The target was a STAS domain-containing protein.

Target sequence: MTTTEVQRCGSTFLIGVSGELDAAAAPVLQQALDQVTVQERVLMIDVHGVVFMDSAGLLLLLDLHRRAECLGLRVLVVGWQPQPQRLMAQVAGMPGGGSSTGDRFALAGFRRLIEERARRESFADFGDVLPHL

Starting minibinder sequence: MSEKEARKKYVKILKIYLKEYKEFKKYLKKVLKKAIKNNAPKEHIEALKYFIKMLERDIKFFKEEIKKD

Here is the predicted structure of the unmutated complex.
Amino acid sequence: MTTTEVQRCGSTFLIGVSGELDAAAAPVLQQALDQVTVQERVLMIDVHGVVFMDSAGLLLLLDLHRRAECLGLRVLVVGWQPQPQRLMAQVAGMPGGGSSTGDRFALAGFRRLIEERARRESFADFGDVLPHL
Amino acid sequence: MSEKEARKKYVKILKIYLKEYKEFKKYLKKVLKKAIKNNAPKEHIEALKYFIKMLERDIKFFKEEIKKD
């Protein structure tokens, strides 16, 4: 069961996500995103309440991030718990997936997955997961 | 919730994540240094540099948000 809590502060829209993040979360995440207006410039998604996430939940979160970027928002996802971190490290192919060291790469793993997904949808470029500098 | 209470709660969240991100950046800088010393592939070194840059961007955002009135 996934729940969301939304709040605003200045130009930041904050979505607090709690519970198990799986395929059933799609409508509640959409309802939260639908509340964003033209007044917000930043979307912060706080996942500190998510103790379990499966592959479907990860895809929903990646989709939420992409849709928010299409709306012109700067998006941050914060508060990763250990199990979601392990899942992202494994899916992203990051070093140390399933180890205590690998748990520290969650932010890098999530950003790698965002970039890989955008690359596949945009063109036939190859396995480079980073934008060139 | 009043505007003042919402701001206070938001700043508390920002301070927690600012501290976390600073510690993670310090860790990734150590990983990068070791990767360079060990002649890791250029792609891995550039990925680490990119992720450190992204942490620096997020740290800057947290600091700026905390300082807003």
């Amino acid at each position: 069961m996934t729940t969301t809590e939304v709040q605003r502060c200045g130009s930041t829209f904050l979505i607090g996500v709690s519970g198990e993040l799986d395929a059933a979360a799609a409508p509640v995440l959409q309802q939260a995103l639908d509340q964003v207006t033209v007044q917000e410039r930043v979307l912060m998604i706080d996942v500190h309440g998510v103790v379990f996430m499966d592959s479907a939940g990860l895809l929903l979160l990646l989709d939420l991030h992409r849709r928010a970027e299409c709306l012109g928002l700067r998006v941050l996802v914060v508060g990763w718990q250990p199990q979601p971190q392990r899942l992202m490290a494994q899916v992203a192919g990051m070093p140390g997936g399933g180890s205590s060291t690998g748990d520290r790469f969650a932010l890098a793993g999530f950003r790698r997955l965002i970039e890989e997904r955008a690359r596949r949808e945009s063109f036939a470029d190859f396995g480079d997961v980073l934008p060139h500098l | 919730m009043s505007e003042k209470e919402a701001r206070k709660k938001y700043v508390k969240i920002l301070k927690i994540y600012l501290k976390e991100y600073k510690e993670f950046k310090k860790y990734l800088k150590k990983v990068l240094k070791k990767a360079i010393k060990n002649n890791a592939p250029k792609e891995h070194i550039e990925a680490l540099k990119y992720f450190i840059k992204m942490l620096e961007r997020d740290i800057k955002f947290f600091k700026e948000e905390i300082k807003k009135d």

All structures here were predicted, and the effect of each swap was judged from the modelled interface, with nothing measured.

The first variant, D58H, underperformed the starting design in silico. Asp58, on the binder's second helix, had formed salt bridges with the target's Arg74 and Arg111 and lain against Leu76. With histidine there, no reliable complex emerged. A mostly neutral ring cannot replace those charge pairs, which this version of the interface may have needed. The starting design remained the template for further swaps.

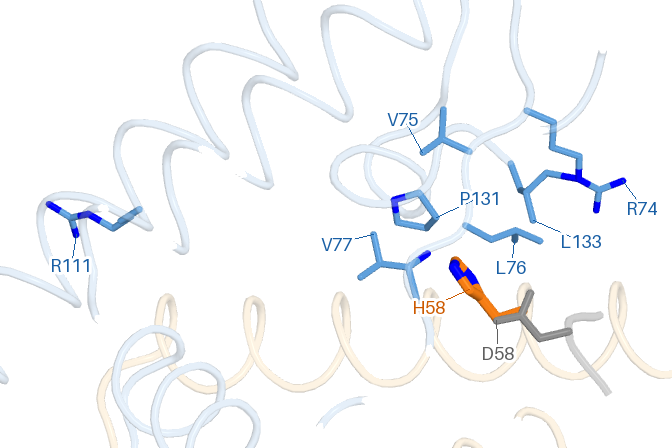
D58H near the target's Arg74, Leu76 and Arg111, with the old side chain in gray, the new one in orange and target residues in blue. The close-ups each come from a single predicted structure, whose polar contacts are dashed; only those that persist from model to model count as bonds in the text.

K9N was predicted to be harmless, but no improvement. Lys9, on the binder's first helix, had only grazed the target's Glu5 and Gln7. Asparagine made a hydrogen bond to Gln7, while binder Met54 lost contact with target Arg111. An exposed hydrogen bond often adds little, because water offers much the same, and the swap was not kept.

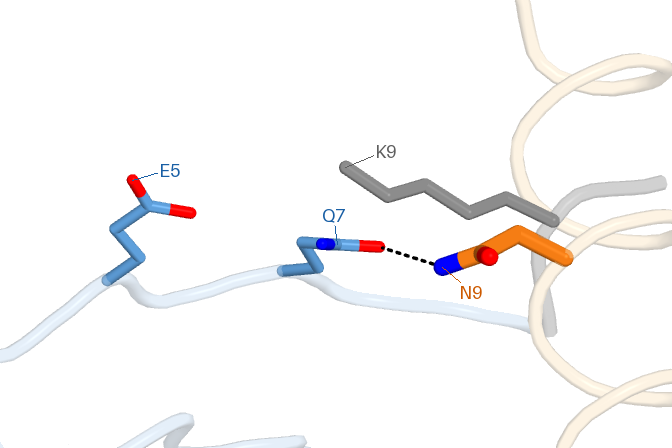
K9N beside the target's Glu5 and Gln7.

D58E scored below the template. Glutamate kept the negative charge that had paired with the target's Arg74 and Arg111, yet the binder could not be placed with confidence. Charge alone was evidently not enough here, and the extra methylene may have put the carboxylate out of register with the arginines.

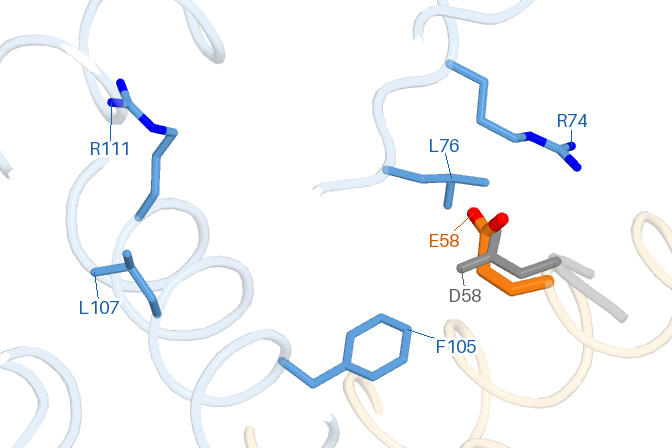
D58E with the target's Arg74, Leu76 and Arg111.

A variant combining F24M, F61D and F62L came out behind in the prediction. In the template, Phe24 had rested on the target's Arg104, Phe105 and Leu107, Phe61 on Val42, Arg74 and Leu76, and Phe62 on Leu76. The variant had no dependable binding mode. Putting a charge against valine and leucine was plausibly costly, but the three swaps could not be separated.

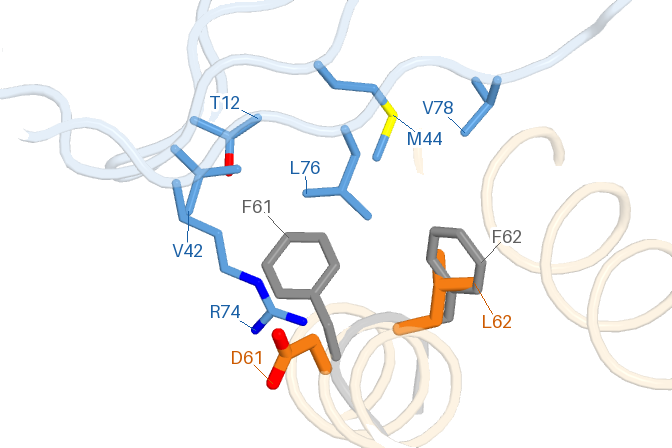
F61D and F62L near the target's Val42, Arg74 and Leu76, with the variant laid onto the earlier design's pose.

Together, Y50G, F51I and F62Y were predicted to be harmful. Tyr50 had hydrogen-bonded to the target's Glu115, Phe51 had touched Met94, Ala108 and Arg112, and Phe62 had covered Leu76. The modelled complex became uncertain. Glycine removes a side chain and tends to destabilize helices, though either of the other swaps could have contributed.

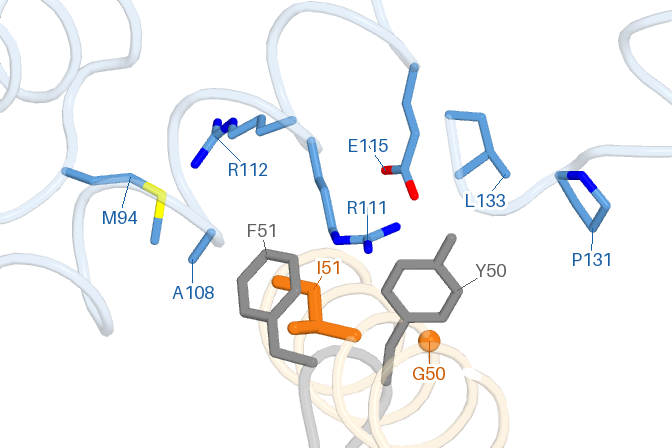
F51I and Y50G near the target's Met94, Ala108, Arg112 and Glu115.

F61T was predicted to bind more weakly than the template, and it gave no trustworthy pose. Threonine is short and partly polar, so it probably could not span the target's Val42, Arg74 and Leu76 as the phenyl ring had. This single swap pointed to a need for hydrophobic bulk at binder position 61.

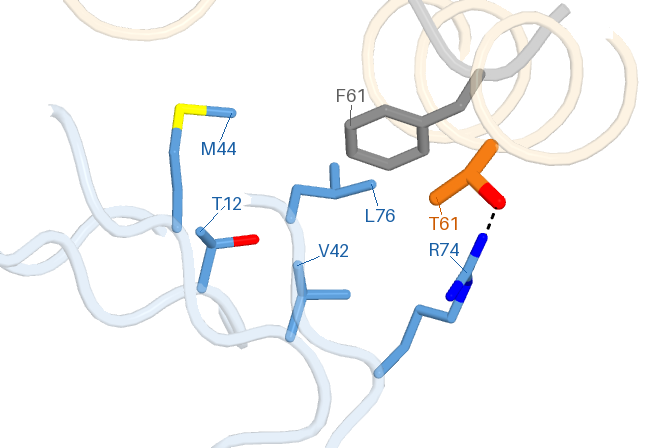
F61T facing the target's Val42, Arg74 and Leu76.

F24D outperformed the template in silico. Phenylalanine's contacts with the target's Arg104, Phe105 and Leu107 gave way to a salt bridge between Asp24 and Arg111, and the binder shifted. Its Leu48 reached target Phe110, Phe51 reached Leu107, and Asp58 paired with Arg104, while binder Tyr21, Leu28 and Tyr50 each lost a contact. A small polar residue seemed to suit this arginine-rich surface better than a ring, although the gain may have come from the whole rearrangement. This variant became the template.

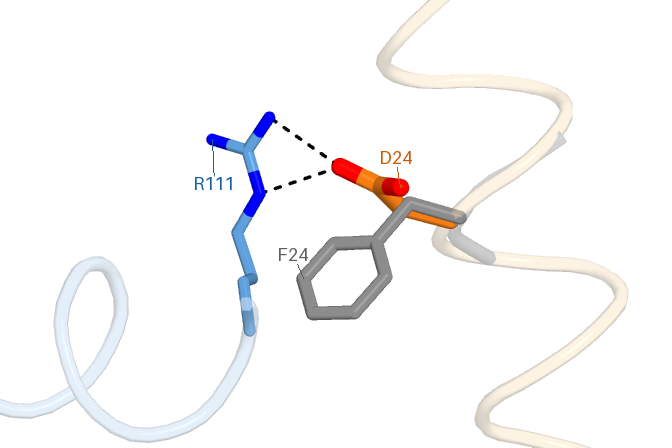
F24D and the target's Arg111, with the old binder laid onto the new pose.

The variant carrying Y17F, D24E and L28Y scored far below the new template. Tyr17 had hydrogen-bonded to the target's Asp46 and nestled against Val78 and Gly79, Asp24 had paired with Arg111, and Leu28 had touched Phe110. No convincing complex remained. Phenylalanine lacks the hydroxyl for the bond to Asp46, which was one possible cause, but the longer acid and the bulkier residue at position 28 were candidates too.

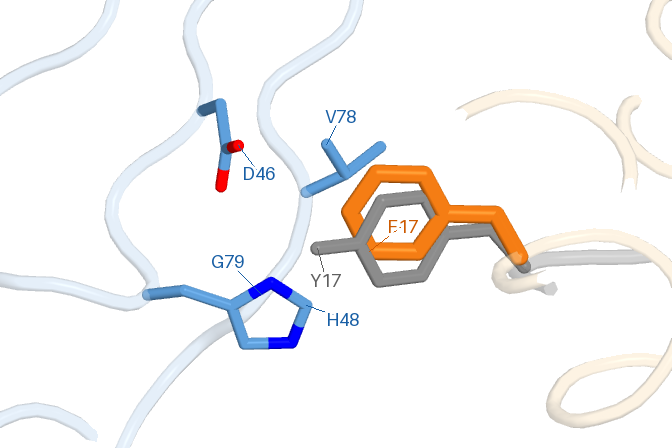
Y17F beside the target's Asp46, Val78 and Gly79.

With F62M, the design came out behind. Methionine still touched the target's Leu76, as phenylalanine had, but the binder moved. Its Asp24 traded Arg111 for Arg104, its Leu48 left Phe110, and its Met1 reached Gln7. A flexible chain may have steadied this end of the helix less well than a ring, though the contacts did not clearly explain the loss.

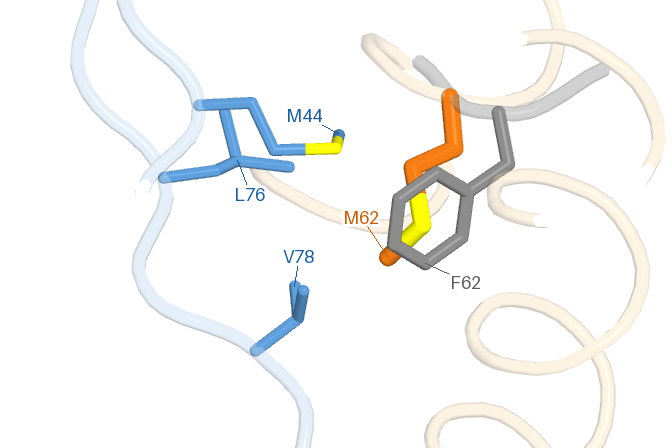
F62M with the target's Met44, Leu76 and Val78.

F51D was predicted to bind more tightly. Phe51 had lain among the target's Pro95, Ala106, Leu107, Phe110 and Leu133, whereas aspartate touched Ala108. The pose changed again: binder Tyr50 regained its hydrogen bond to target Glu115, Asp24 left Arg111, and Leu48 left Phe110. The lost packing made the gain hard to explain from contacts. One possibility was that an acid suited the start of the target helix around Ala108, where backbone amides are exposed. Asp51 joined Asp24 in the template.

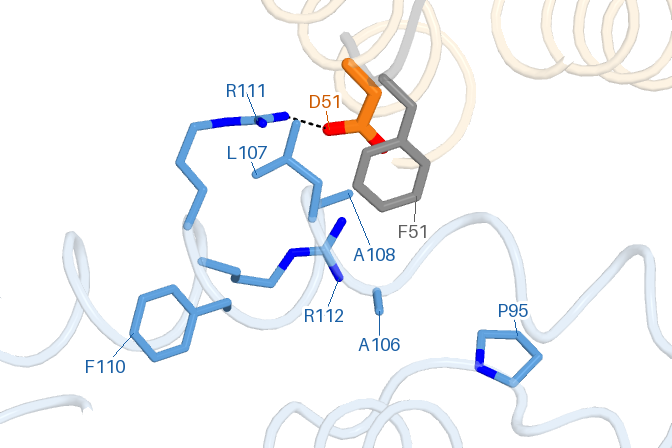
F51D among the target's Pro95, Ala106, Leu107, Ala108 and Phe110.

Y21H, D24S and D58H, made together, scored above the template. His21 only brushed the target's Val78, where tyrosine had lain on Leu107. Ser24 gave up a salt bridge with Arg104, and His58 gave up one with Arg74 and settled on Leu76. Elsewhere, binder His44 met target Pro95, and Asp51 gained contact with Phe105 and a hydrogen bond to the backbone of Leu107, while binder Tyr10 and Phe62 each lost a contact.

All three swaps were carried forward, with none individually creditable. D58H had been harmful in the starting design, so its effect apparently depended on its neighbours and on the pose.

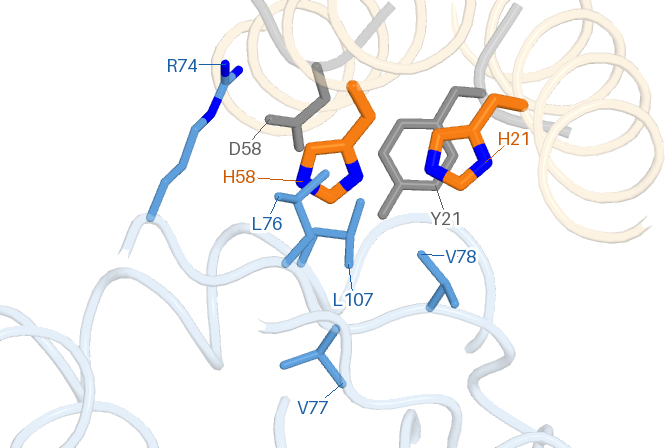
D58H and Y21H near the target's Arg74, Leu76, Val78 and Leu107.

The combination of Y10T, L48I and L55F underperformed by a wide margin, leaving the binder without a reliable placement. Tyr10 had covered the target's Cys9, Thr12 and Leu14 and hydrogen-bonded to Thr12, Leu48 had sat on Phe105, and Leu55 on Leu107. Shrinking the first, rebranching the second and enlarging the third may each have spoiled a close fit.

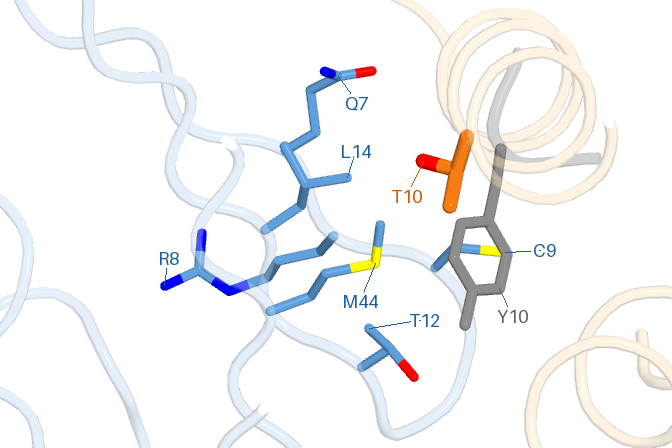
Y10T near the target's Cys9, Thr12 and Leu14.

A variant with E43I, L48F and H58F was predicted to bind much more weakly. Glu43 had touched the target's Pro95 and paired with Arg112, while isoleucine met Leu113 instead. Position 48 moved from Phe105 to Met94, and Phe58 stayed on Leu76. As the binder shifted, it made new contacts, but its Asp51 lost the hydrogen bond to the Leu107 backbone. The added hydrophobic bulk may have pulled the second helix out of a better arrangement.

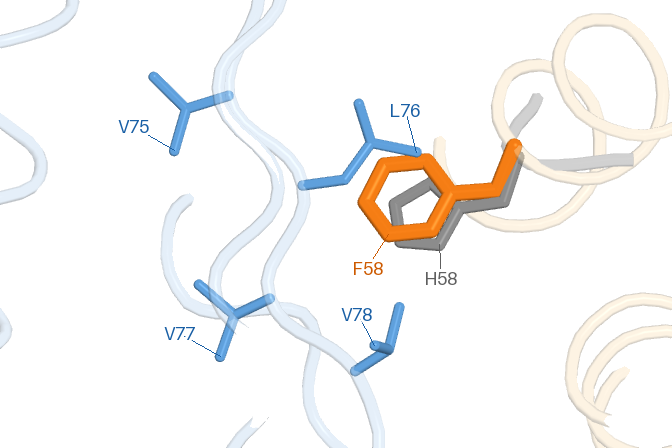
H58F against the target's Leu76, Val77 and Val78.

Y10F, H44E and D51E jointly came out ahead in the prediction. Phe10 stayed on the target's Cys9 and Thr12 without tyrosine's hydrogen bond or its contact with Leu14, and Glu44 stayed on Pro95. Glu51 kept the hydrogen bonds to the Leu107 and Ala108 backbone, lost the one to Ala106, and extended to Arg104. Binder Leu14 and Tyr17 gained contact with target Met44, and binder Ala47 with Pro95, while Tyr27 and Phe61 each lost a contact. The hydroxyl at position 10 thus looked dispensable, and either acid could serve at position 51. The three swaps entered the template as a set.

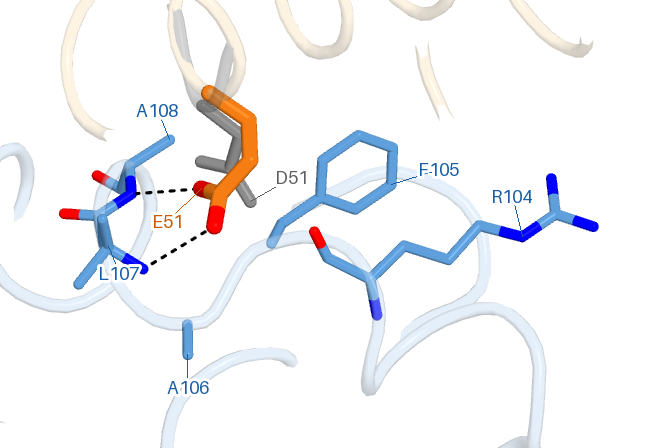
D51E alongside the target's Arg104, Phe105, Ala106, Leu107 and Ala108.

E43K made no appreciable difference in silico. By then, Glu43 only skimmed the target's Gly93, Pro95 and Arg112, and lysine skimmed Pro95 alone. Reversing the charge probably mattered little so far toward the rim, and the template was unchanged.

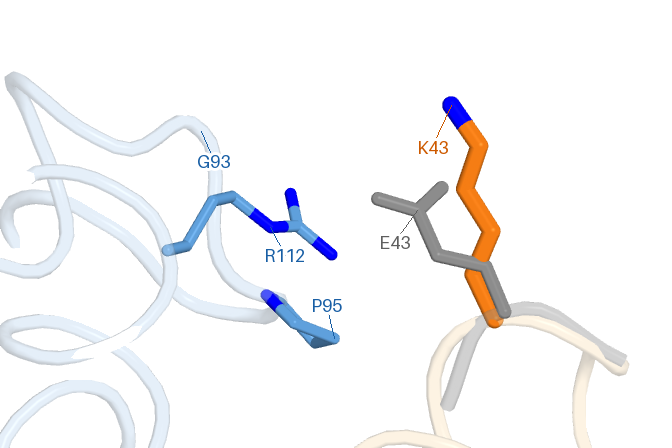
E43K near the target's Gly93, Pro95 and Arg112.

K68R scored level with the template and was not adopted. Lys68, in the binder's tail, had hardly reached the target's Ser11, and arginine found no consistent partner. The swap preserved the charge at a position that seemed to contribute little.

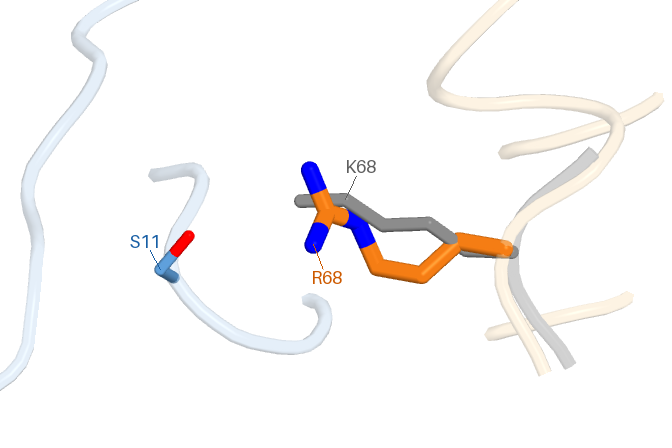
K68R near the target's Ser11.

The best design was therefore the variant completed by Y10F, H44E and D51E. Relative to the start it carried Y10F, Y21H, F24S, H44E, F51E and D58H, and it scored far higher, with a confidently predicted interface.

Final sequence: MSEKEARKKFVKILKIYLKEHKESKKYLKKVLKKAIKNNAPKEEIEALKYEIKMLERHIKFFKEEIKKD

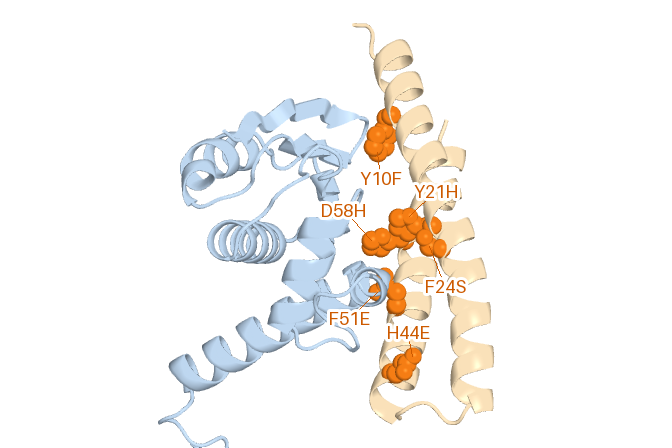
The final complex, with the target in pale blue, the binder in pale orange and the side chains that differ from the start as orange spheres.

Overall, the predictions favored hydrophobic cover for the target's strands. Single swaps supported phenylalanine at binder position 61, over Val42, Arg74 and Leu76, and at position 62, which ended on Val78. An aromatic ring at position 10, against Cys9 and Thr12, and Tyr17, bonded to Asp46, persisted in every template, though neither was tested alone. The same held for Leu48 and Leu55, on the target's Phe105 and Leu107.

Around the target's Arg104 to Ala108, the predictions favored polar residues over phenylalanine: a small one at binder position 24, and an acid at position 51 that could accept hydrogen bonds from the backbone. Position 58 accepted histidine against Leu76 in the remodelled interface, although the starting design preferred aspartate. Swaps at the peripheral positions 9, 43 and 68 offered nothing on their own. The changes to avoid were replacing the rings at 61 and 62 with smaller or more flexible side chains and, less certainly, adding bulk at 48, 55 and 58.